# Tuning a helical minibinder against a Fusarium polyketide cyclase

The starting design was a 92-residue helical minibinder set against a polyketide cyclase from Fusarium. All structures and binding effects described here were computed, and none was measured.

Target sequence: MSRTLIYTLTQELDYDIEEVWSIFSKFDDVAAWSPMVVQCTTDGEGIGSVRYAVTDSGARFNEKLEILDQESHIISYSFEEPVPFPVIGLYGMQHLEAIEPGKTHLTWTAEAESIDEEVKDTVGQQTQGLVKASLAGLVELLGKRQEVVQN

Starting binder: SSPDYSASFLEFFLFWVLQFYGGGFAGRDAAEIVRRFRREYPDPTVDDVLEFIRRVFRERYGEDIDEDFFEKADKDLRAYVRVFDRRRREAQ

Modelled complex:
């Protein structure tokens, strides 16, 4: 029926929008910034391509690229079954907006096609934890890139 | 006699408990502990995961996991198992 919003996370980043976007827009390169992902391979290119991410715990996340809008700075992806959560139709989106030079606003959402009320809060906490961990990895990578440029 | 859930689900749940249910384990440490669980429990059960959580906390901190966090983990894990089991039956 209607989709359920699981979380919305917002964050301001002290980096230029194209710097942040260069990380998110490389759909097949998630292992470079998400600390839990140890391997990632891709089938296809562009919209409809699927990334096969493997975490250090051994779990797999197979994600199909749904939106990659270079002008609006929107990327979204749907999760192929199965996922290690009791949820159907998991879908993630990241949207970047420039606030000013060197400052970017990130909106990161997840929603589900179907989720049982019994587990909704717990799945929300767990999926938000994944996003926060990945965001920490993104910030670390952006910081490392600044160090290299300043050498 | 097959379990209603996969071993990888139980391993991933353990990974989350160690990091986010009051454990404070860094991700690399949590991953190594999960690999240890996988070696020790090739066919794990819910009770195996829950007992392993208590053992890991005792080993790392010299005391049991905070009971509120353990009760949350117990409740959440069993709720997940109930939903997985329901969906498996409906898919048949």
């Amino acid at each position: 029926m209607s989709r359920t919003l699981i979380y919305t996370l917002t964050q301001e980043l002290d980096y230029d929008i194209e710097e942040v976007w260069s990380i998110f827009s490389k759909f097949d390169d998630v292992a470079a910034w998400s600390p839990m992902v140890v391997q990632c391979t891709t089938d296809g290119e562009g919209i409809g391509s699927v990334r096969y991410a493997v975490t250090d715990s051994g779990a797999r996340f197979n994600e199909k690229l749904e939106i990659l809008d270079q002008e609006s700075h929107i990327i979204s992806y749907s999760f192929e079954e199965p996922v290690p959560f009791p949820v159907i139709g998991l879908y993630g989106m990241q949207h970047l907006e420039a606030i000013e030079p060197g400052k970017t606003h990130l909106t990161w959402t997840a929603e589900a096609e179907s989720i049982d009320e019994e587990v909704k809060d717990t799945v929300g906490q767990q999926t938000q934890g994944l996003v926060k961990a990945s965001l920490a990895g993104l910030v670390e990578l952006l910081g490392k890139r600044q160090e290299v440029v300043q050498n | 006699s097959s379990p209603d859930y996969s071993a990888s689900f139980l391993e991933f749940f353990l990974f989350w408990v160690l990091q986010f249910y009051g454990g404070g384990f860094a991700g690399r440490d949590a991953a190594e502990i999960v690999r240890r669980f996988r070696r020790e429990y090739p066919d794990p059960t819910v009770d195996d995961v829950l007992e392993f959580i208590r053992r890991v906390f005792r080993e790392r901190y010299g005391e049991d996991i905070d009971e509120d966090f353990f009760e949350k983990a117990d409740k959440d894990l069993r709720a997940y198992v109930r939903v997985f089991d329901r969906r498996r039956r409906e898919a048949q």

Three binder helices met the target. On helix 1, Phe12, Phe15 and Trp16 covered a largely hydrophobic surface that included target Met36, Phe61, Phe85 and Leu130. Helix 2 rested against the target loop carrying Asp56 and Ser57. Helix 4 laid Tyr80, Val83 and Phe84 around target Pro86, while its Arg82 and Arg86 formed salt bridges with an acidic loop containing Asp116 and Glu118.

Each step mutated the baseline, meaning the best design up to that point, and was compared with it.

## Step 1: F9L

Binder Phe9, on helix 1, only grazed target Pro84. Replacing it with leucine was predicted to leave binding about the same, so the baseline stayed.

Leucine grazed the same proline. Elsewhere, binder Phe20 picked up target Gly129 and binder Val83 reached Glu118, without evident benefit. The ring at position 9 apparently contributed little that a smaller hydrophobic group could not.

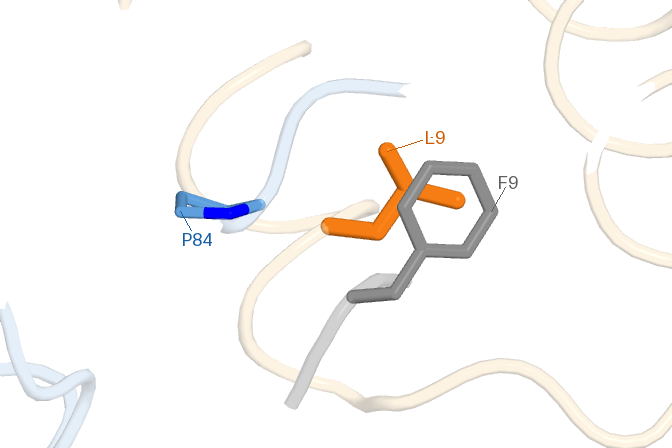
F9L beside target Pro84, with the old side chain in gray, the new one in orange and the target in blue. The close-ups each come from a single predicted structure, whose polar contacts are dashed; only those that persist from model to model count as bonds in the text.

## Step 2: R82E

This mutation reversed the charge of binder Arg82, the helix 4 residue that formed a salt bridge with target Glu118. It was predicted to weaken binding and was dropped.

The variant could not be placed reliably on the target, so its contacts are unknown. A likely explanation is that it removed an attractive charge pair and brought a negative charge toward an already acidic loop.

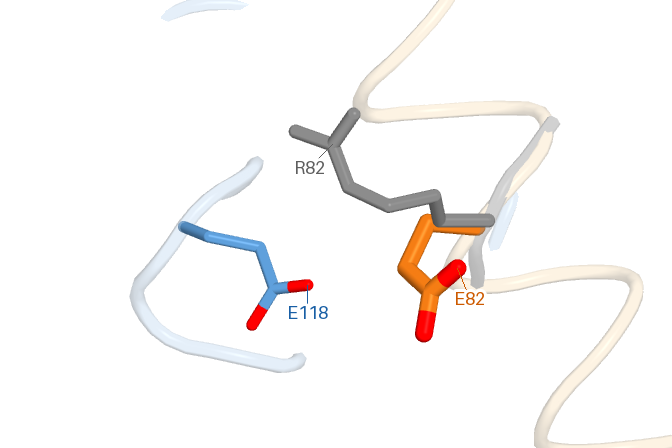
R82E with target Glu118.

## Step 3: S8D

Binder Ser8, on helix 1, had no persistent contact with the target. An aspartate there was predicted to strengthen binding, and S8D entered the baseline.

Asp8 made no lasting contact either, so the interface does not explain the gain. Aspartate often stabilizes the beginning of a helix, which is one possible indirect benefit.

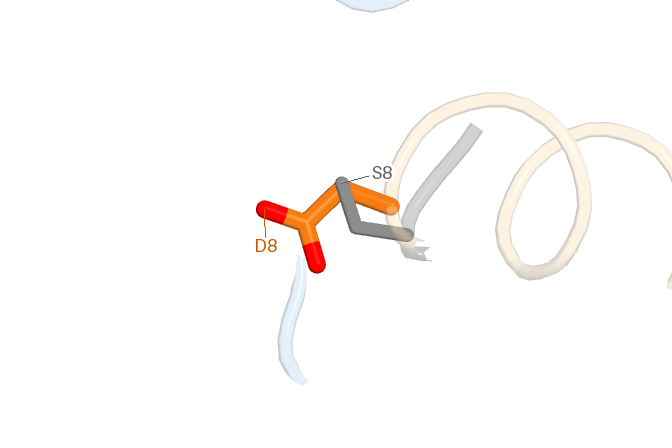
S8D, with no target residue near enough to be drawn.

## Step 4: F9V, A31N and K72L

Three helices changed together. Binder Phe9 brushed target Pro84, Ala31 on helix 2 packed against target Asp56, and Lys72 on helix 4 hydrogen-bonded to target Gln125. The combination was predicted to weaken binding and was set aside.

Val9 packed on Pro84, and Asn31 added a hydrogen bond to Asp56, but Leu72 had no steady partner. Losing the lysine's polar contact may have outweighed those additions, although no mutation was isolated.

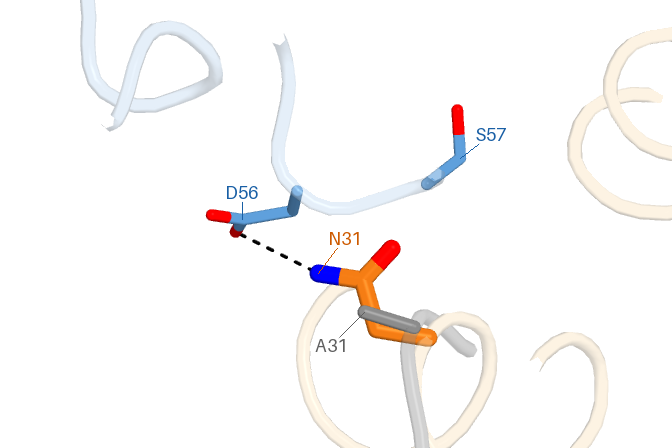
A31N with target Asp56 and Ser57.

## Step 5: P3V, V34A and R82Q

Binder Pro3 lay in a loop without a regular target contact, Val34 on helix 2 lightly touched target Ser57, and Arg82 paired with target Glu118. Mutating all three was predicted to weaken binding, leaving the baseline as it was.

None of the new residues engaged the target consistently. Binder Arg87 gained a hydrogen bond to target Ser114, but binder Arg38 lost its bond to the Ser57 backbone, and Ala79 came off Glu118. The missing salt bridge is a plausible cause, consistent with step 2, though the other mutations may share the blame.

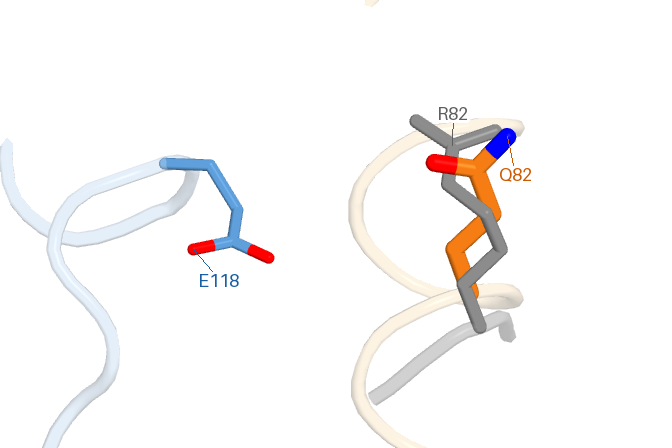
R82Q with target Glu118.

## Step 6: R87Y

Binder Arg87, on helix 4, packed against target Val87 and Ile88. With tyrosine in its place, binding was predicted to strengthen, and R87Y joined S8D in the baseline.

Tyr87 kept those neighbors, added packing on target Pro86 and hydrogen-bonded to the backbone of target Asp116. Tyrosine probably suited this spot because its ring could cover nonpolar side chains while its hydroxyl reached a polar partner.

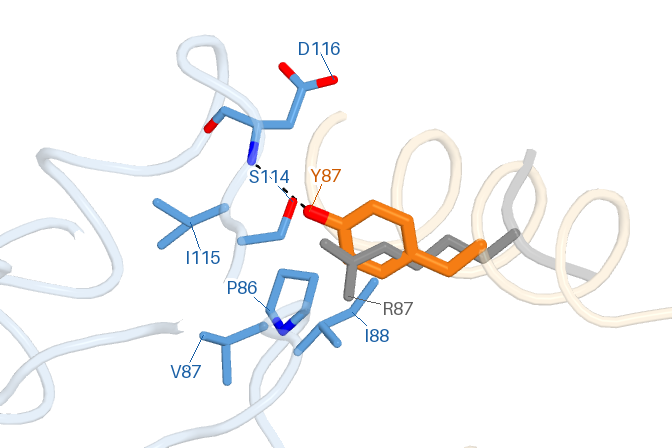
R87Y with target Pro86, Val87, Ile88 and Asp116 among the surrounding residues.

## Step 7: F84V

Binder Phe84, also on helix 4, lay against target Phe85 and Pro86. Shrinking it to valine was predicted to weaken binding, so phenylalanine stayed.

Val84 still reached Pro86 but no longer packed on Phe85. The short, branched side chain probably could not replace the contact between aromatic rings, and valine is also less comfortable in a helix.

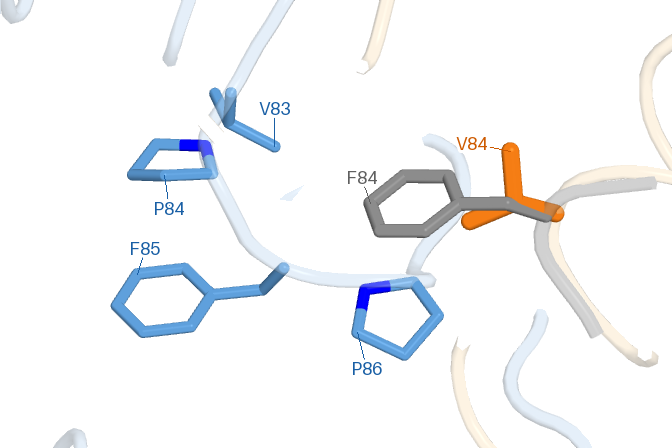
F84V with target Val83, Pro84, Phe85 and Pro86.

## Step 8: F12L

Binder Phe12 sat among target Ala59, Phe61, Pro84, Phe85, Gln126 and Leu130. The swap to leucine was predicted to make little difference to binding and was not carried forward.

Leu12 gave up Ala59 and Gln126 but held the rest, and binder Arg38 gained packing on target Gly58. In this background, hydrophobic filling of the pocket seemed to matter more than aromaticity.

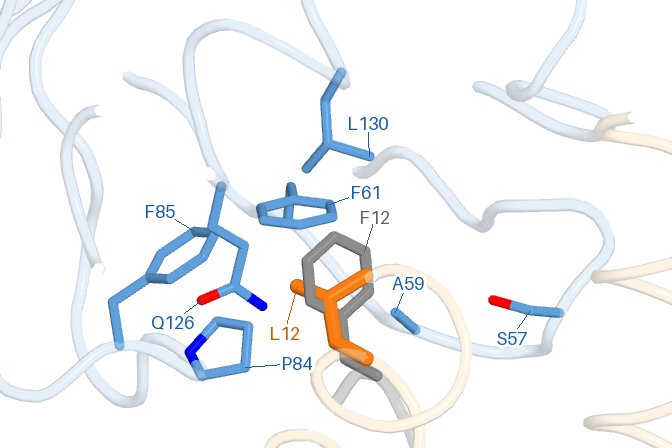
F12L with target residues including Phe61, Pro84, Phe85 and Leu130.

## Step 9: F9A, E11S and V83A

This step shortened three binder side chains. On helix 1, Phe9 skimmed target Pro84 and Glu11 skimmed target Ser57, while Val83 on helix 4 packed on target Pro86, Asp116 and Val119. Together the mutations were predicted to strengthen binding, and all three entered the baseline.

Ala9 still grazed Pro84, Ser11 had no stable contact, and Ala83 kept valine's partners. Around them, binder Phe20 gained packing on target Gln125, Ala31 on Ser57 and Arg38 on Gly58. Binder Trp16 lost its packing on target Gln125, as did Asp76 on Thr122 and Tyr80 on Val119. Less bulk may have let the helices settle differently, but no single mutation can take the credit.

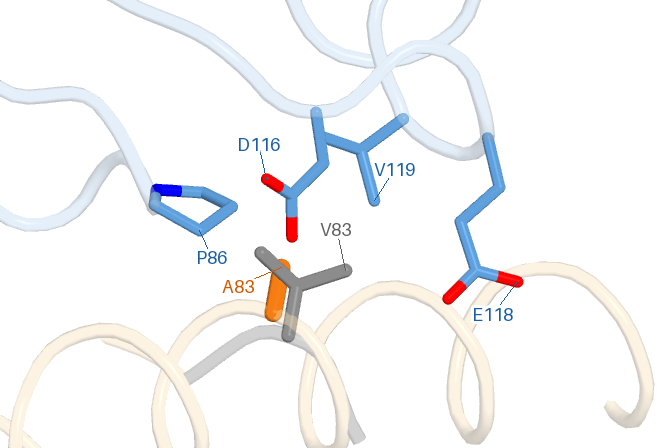
V83A with target Pro86, Asp116, Glu118 and Val119.

## Step 10: D4E, F12L and F84H

Binder Asp4 was a loop residue with no steady target partner. Phe12 filled the pocket around target Phe61 and Leu130, and Phe84 covered target Phe85 and Pro86. This trio of mutations was predicted to weaken binding sharply and was discarded.

No dependable binding arrangement emerged. Since F12L had been tolerated on an earlier baseline, the more polar histidine at position 84 is a reasonable suspect. However, both phenylalanines touched target Phe85, so changing them together may have been the problem.

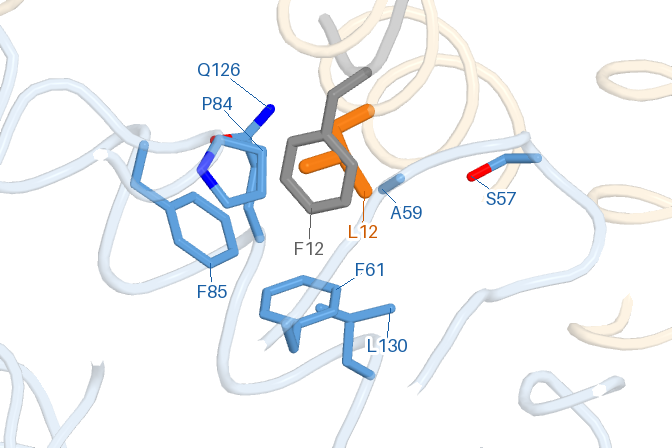
F12L with target residues including Ala59, Phe61, Phe85 and Leu130.

## Step 11: A79K

Binder Ala79, on helix 4, packed against target Glu118. Lysine at this position was predicted to weaken binding greatly, and alanine remained.

Lys79 packed on Glu118 without forming a salt bridge, and binder Phe20 lost target Gln125. These changes hardly explain so large an effect, though the long side chain may have crowded a close approach. An opposite charge nearby did not guarantee a useful pairing.

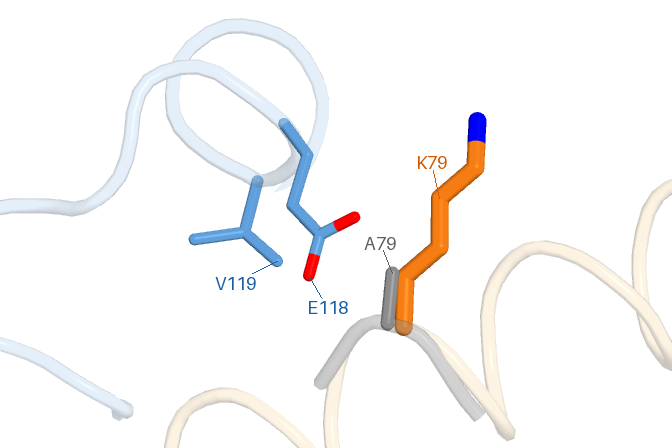
A79K with target Glu118 and Val119.

## Step 12: Y80F

This mutation removed the hydroxyl from binder Tyr80. In the baseline, that residue hydrogen-bonded to the backbone of target Pro84 and packed on Pro86, Thr122 and Gln126. Binding was predicted to weaken substantially, so the mutation was rejected.

Phe80 kept the packing and extended it to target Val119 and Val123, but the hydrogen bond was gone. Binder Phe12 also lost target Gln126, and Phe20 lost Gln125. The hydroxyl probably fixed the ring's position in a way that extra nonpolar contact could not replace.

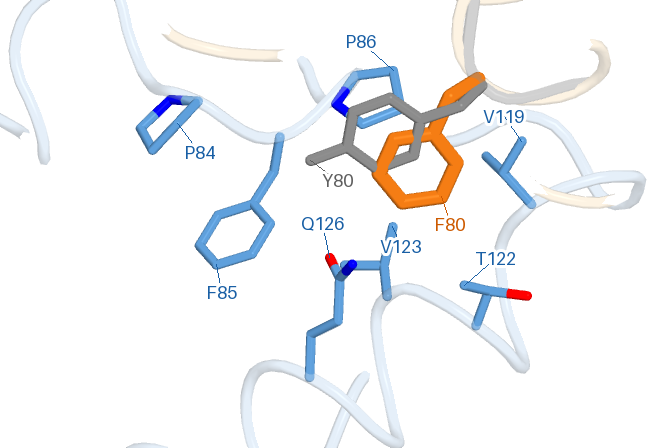
Y80F with target residues including Pro84, Pro86, Thr122 and Gln126.

## Step 13: F15L, R38Y and D76Q

Binder Phe15 packed on target Met36 and Ser57, Arg38 on helix 2 rested on target Gly58, and Asp76 on helix 4 just reached target Thr122. The three mutations were predicted to weaken binding severely and were not kept.

Gln76 hydrogen-bonded to Thr122 and the Glu118 backbone, but Leu15 and Tyr38 only brushed Ser57. Binder Trp16 traded target Gly129 and Leu130 for Thr122, while Tyr80 gained Val119 and lost its bond to the Pro84 backbone. The new hydrogen bonds apparently could not offset a disturbed aromatic core, whichever mutation caused it.

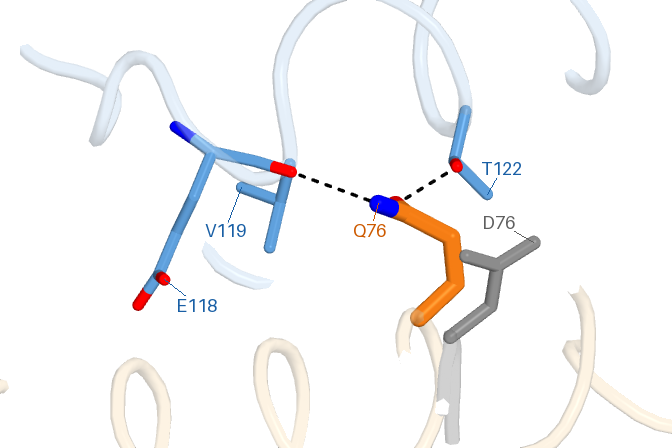
D76Q with target Glu118, Val119 and Thr122.

## Step 14: F20D

Binder Phe20, on helix 1, leaned on target Gln125. Exchanging it for aspartate was predicted to weaken binding markedly, and the baseline was unchanged.

Asp20 found no lasting partner, and binder Phe12 lost its packing on target Phe61. The ring may have helped seat the whole helix, a job poorly suited to a short, charged side chain.

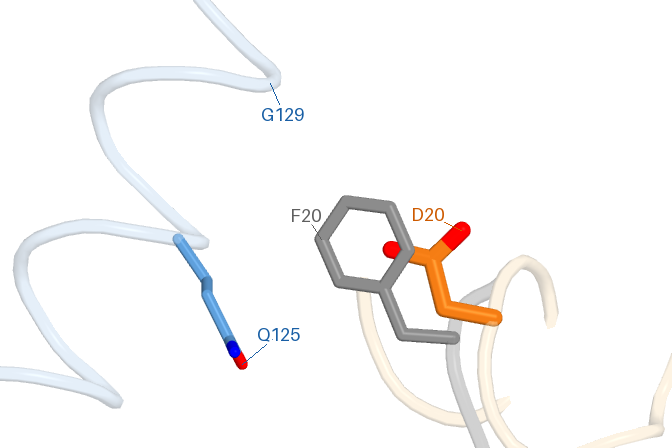
F20D with target Gln125 and Gly129.

## Step 15: R38L

Here binder Arg38, which packed on target Gly58, was mutated alone. Leucine was predicted to weaken binding by a wide margin, so arginine stayed.

Leu38 made only glancing contact with target Ser57, as tyrosine had in step 13. Arginine's reach, flexibility or positive charge may suit this backbone-rich surface near Asp56, although the small contact change does not fully account for the loss.

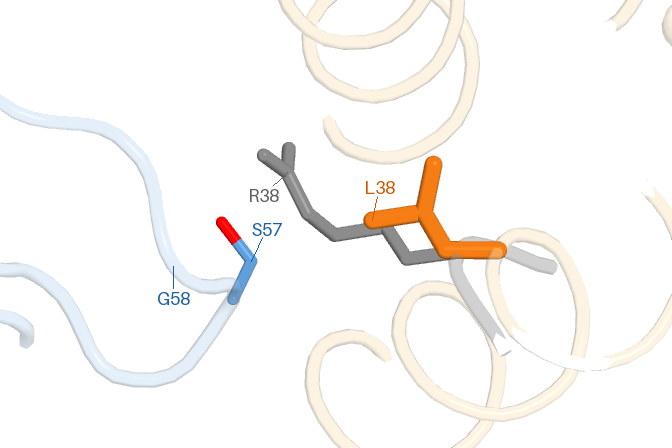
R38L with target Ser57 and Gly58.

## The resulting design

The best design came from step 9 and carried S8D, F9A, E11S, V83A and R87Y. It was predicted to bind far more strongly than the start, with a confidently modelled interface.

Final binder: SSPDYSADALSFFLFWVLQFYGGGFAGRDAAEIVRRFRREYPDPTVDDVLEFIRRVFRERYGEDIDEDFFEKADKDLRAYVRAFDRYRREAQ

In this model, binder Tyr87 packed on target Ile88 and Glu81 and hydrogen-bonded to Glu81, so its partners had shifted since step 6. Binder Tyr5 packed on target Pro82, and binder Arg35 hydrogen-bonded to the backbone of target Asp56.

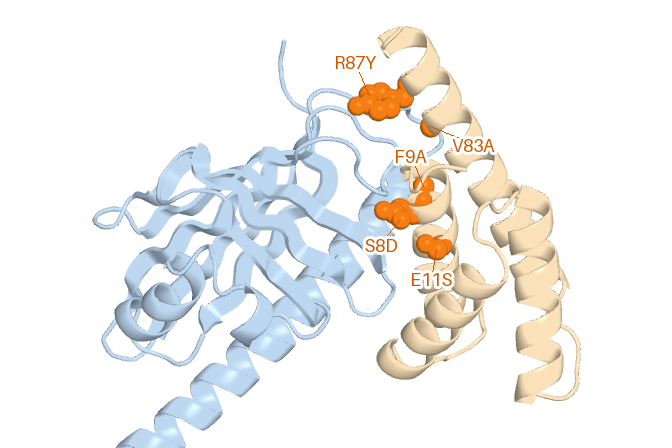
The final complex, with the target in pale blue, the binder in pale orange and side chains that differ from the start as orange spheres.

## What this target wants from a binder

The predictions favored large hydrophobic side chains at binder positions 12, 15, 16, 20 and 84, facing the surface formed by target Met36, Phe61, Phe85, Gln125 and Leu130. Leucine could stand in at 12 when changed alone, whereas Phe15 was never changed by itself and Trp16 was not tested. Tyrosine was favored at 80, where it bonded to the target backbone, and at 87, where it combined packing with hydrogen bonding.

They also favored arginine at 38, beside target Gly58, and at 82, where it faced the acidic loop alongside the untested Arg86. Alanine suited 79 and aspartate suited 8, while small residues at 9, 11 and 83 helped as a group.

The changes to avoid, by these predictions, were a negative charge at 20 or 82, lysine at 79, leucine at 38, valine at 84 and removal of the Tyr80 hydroxyl.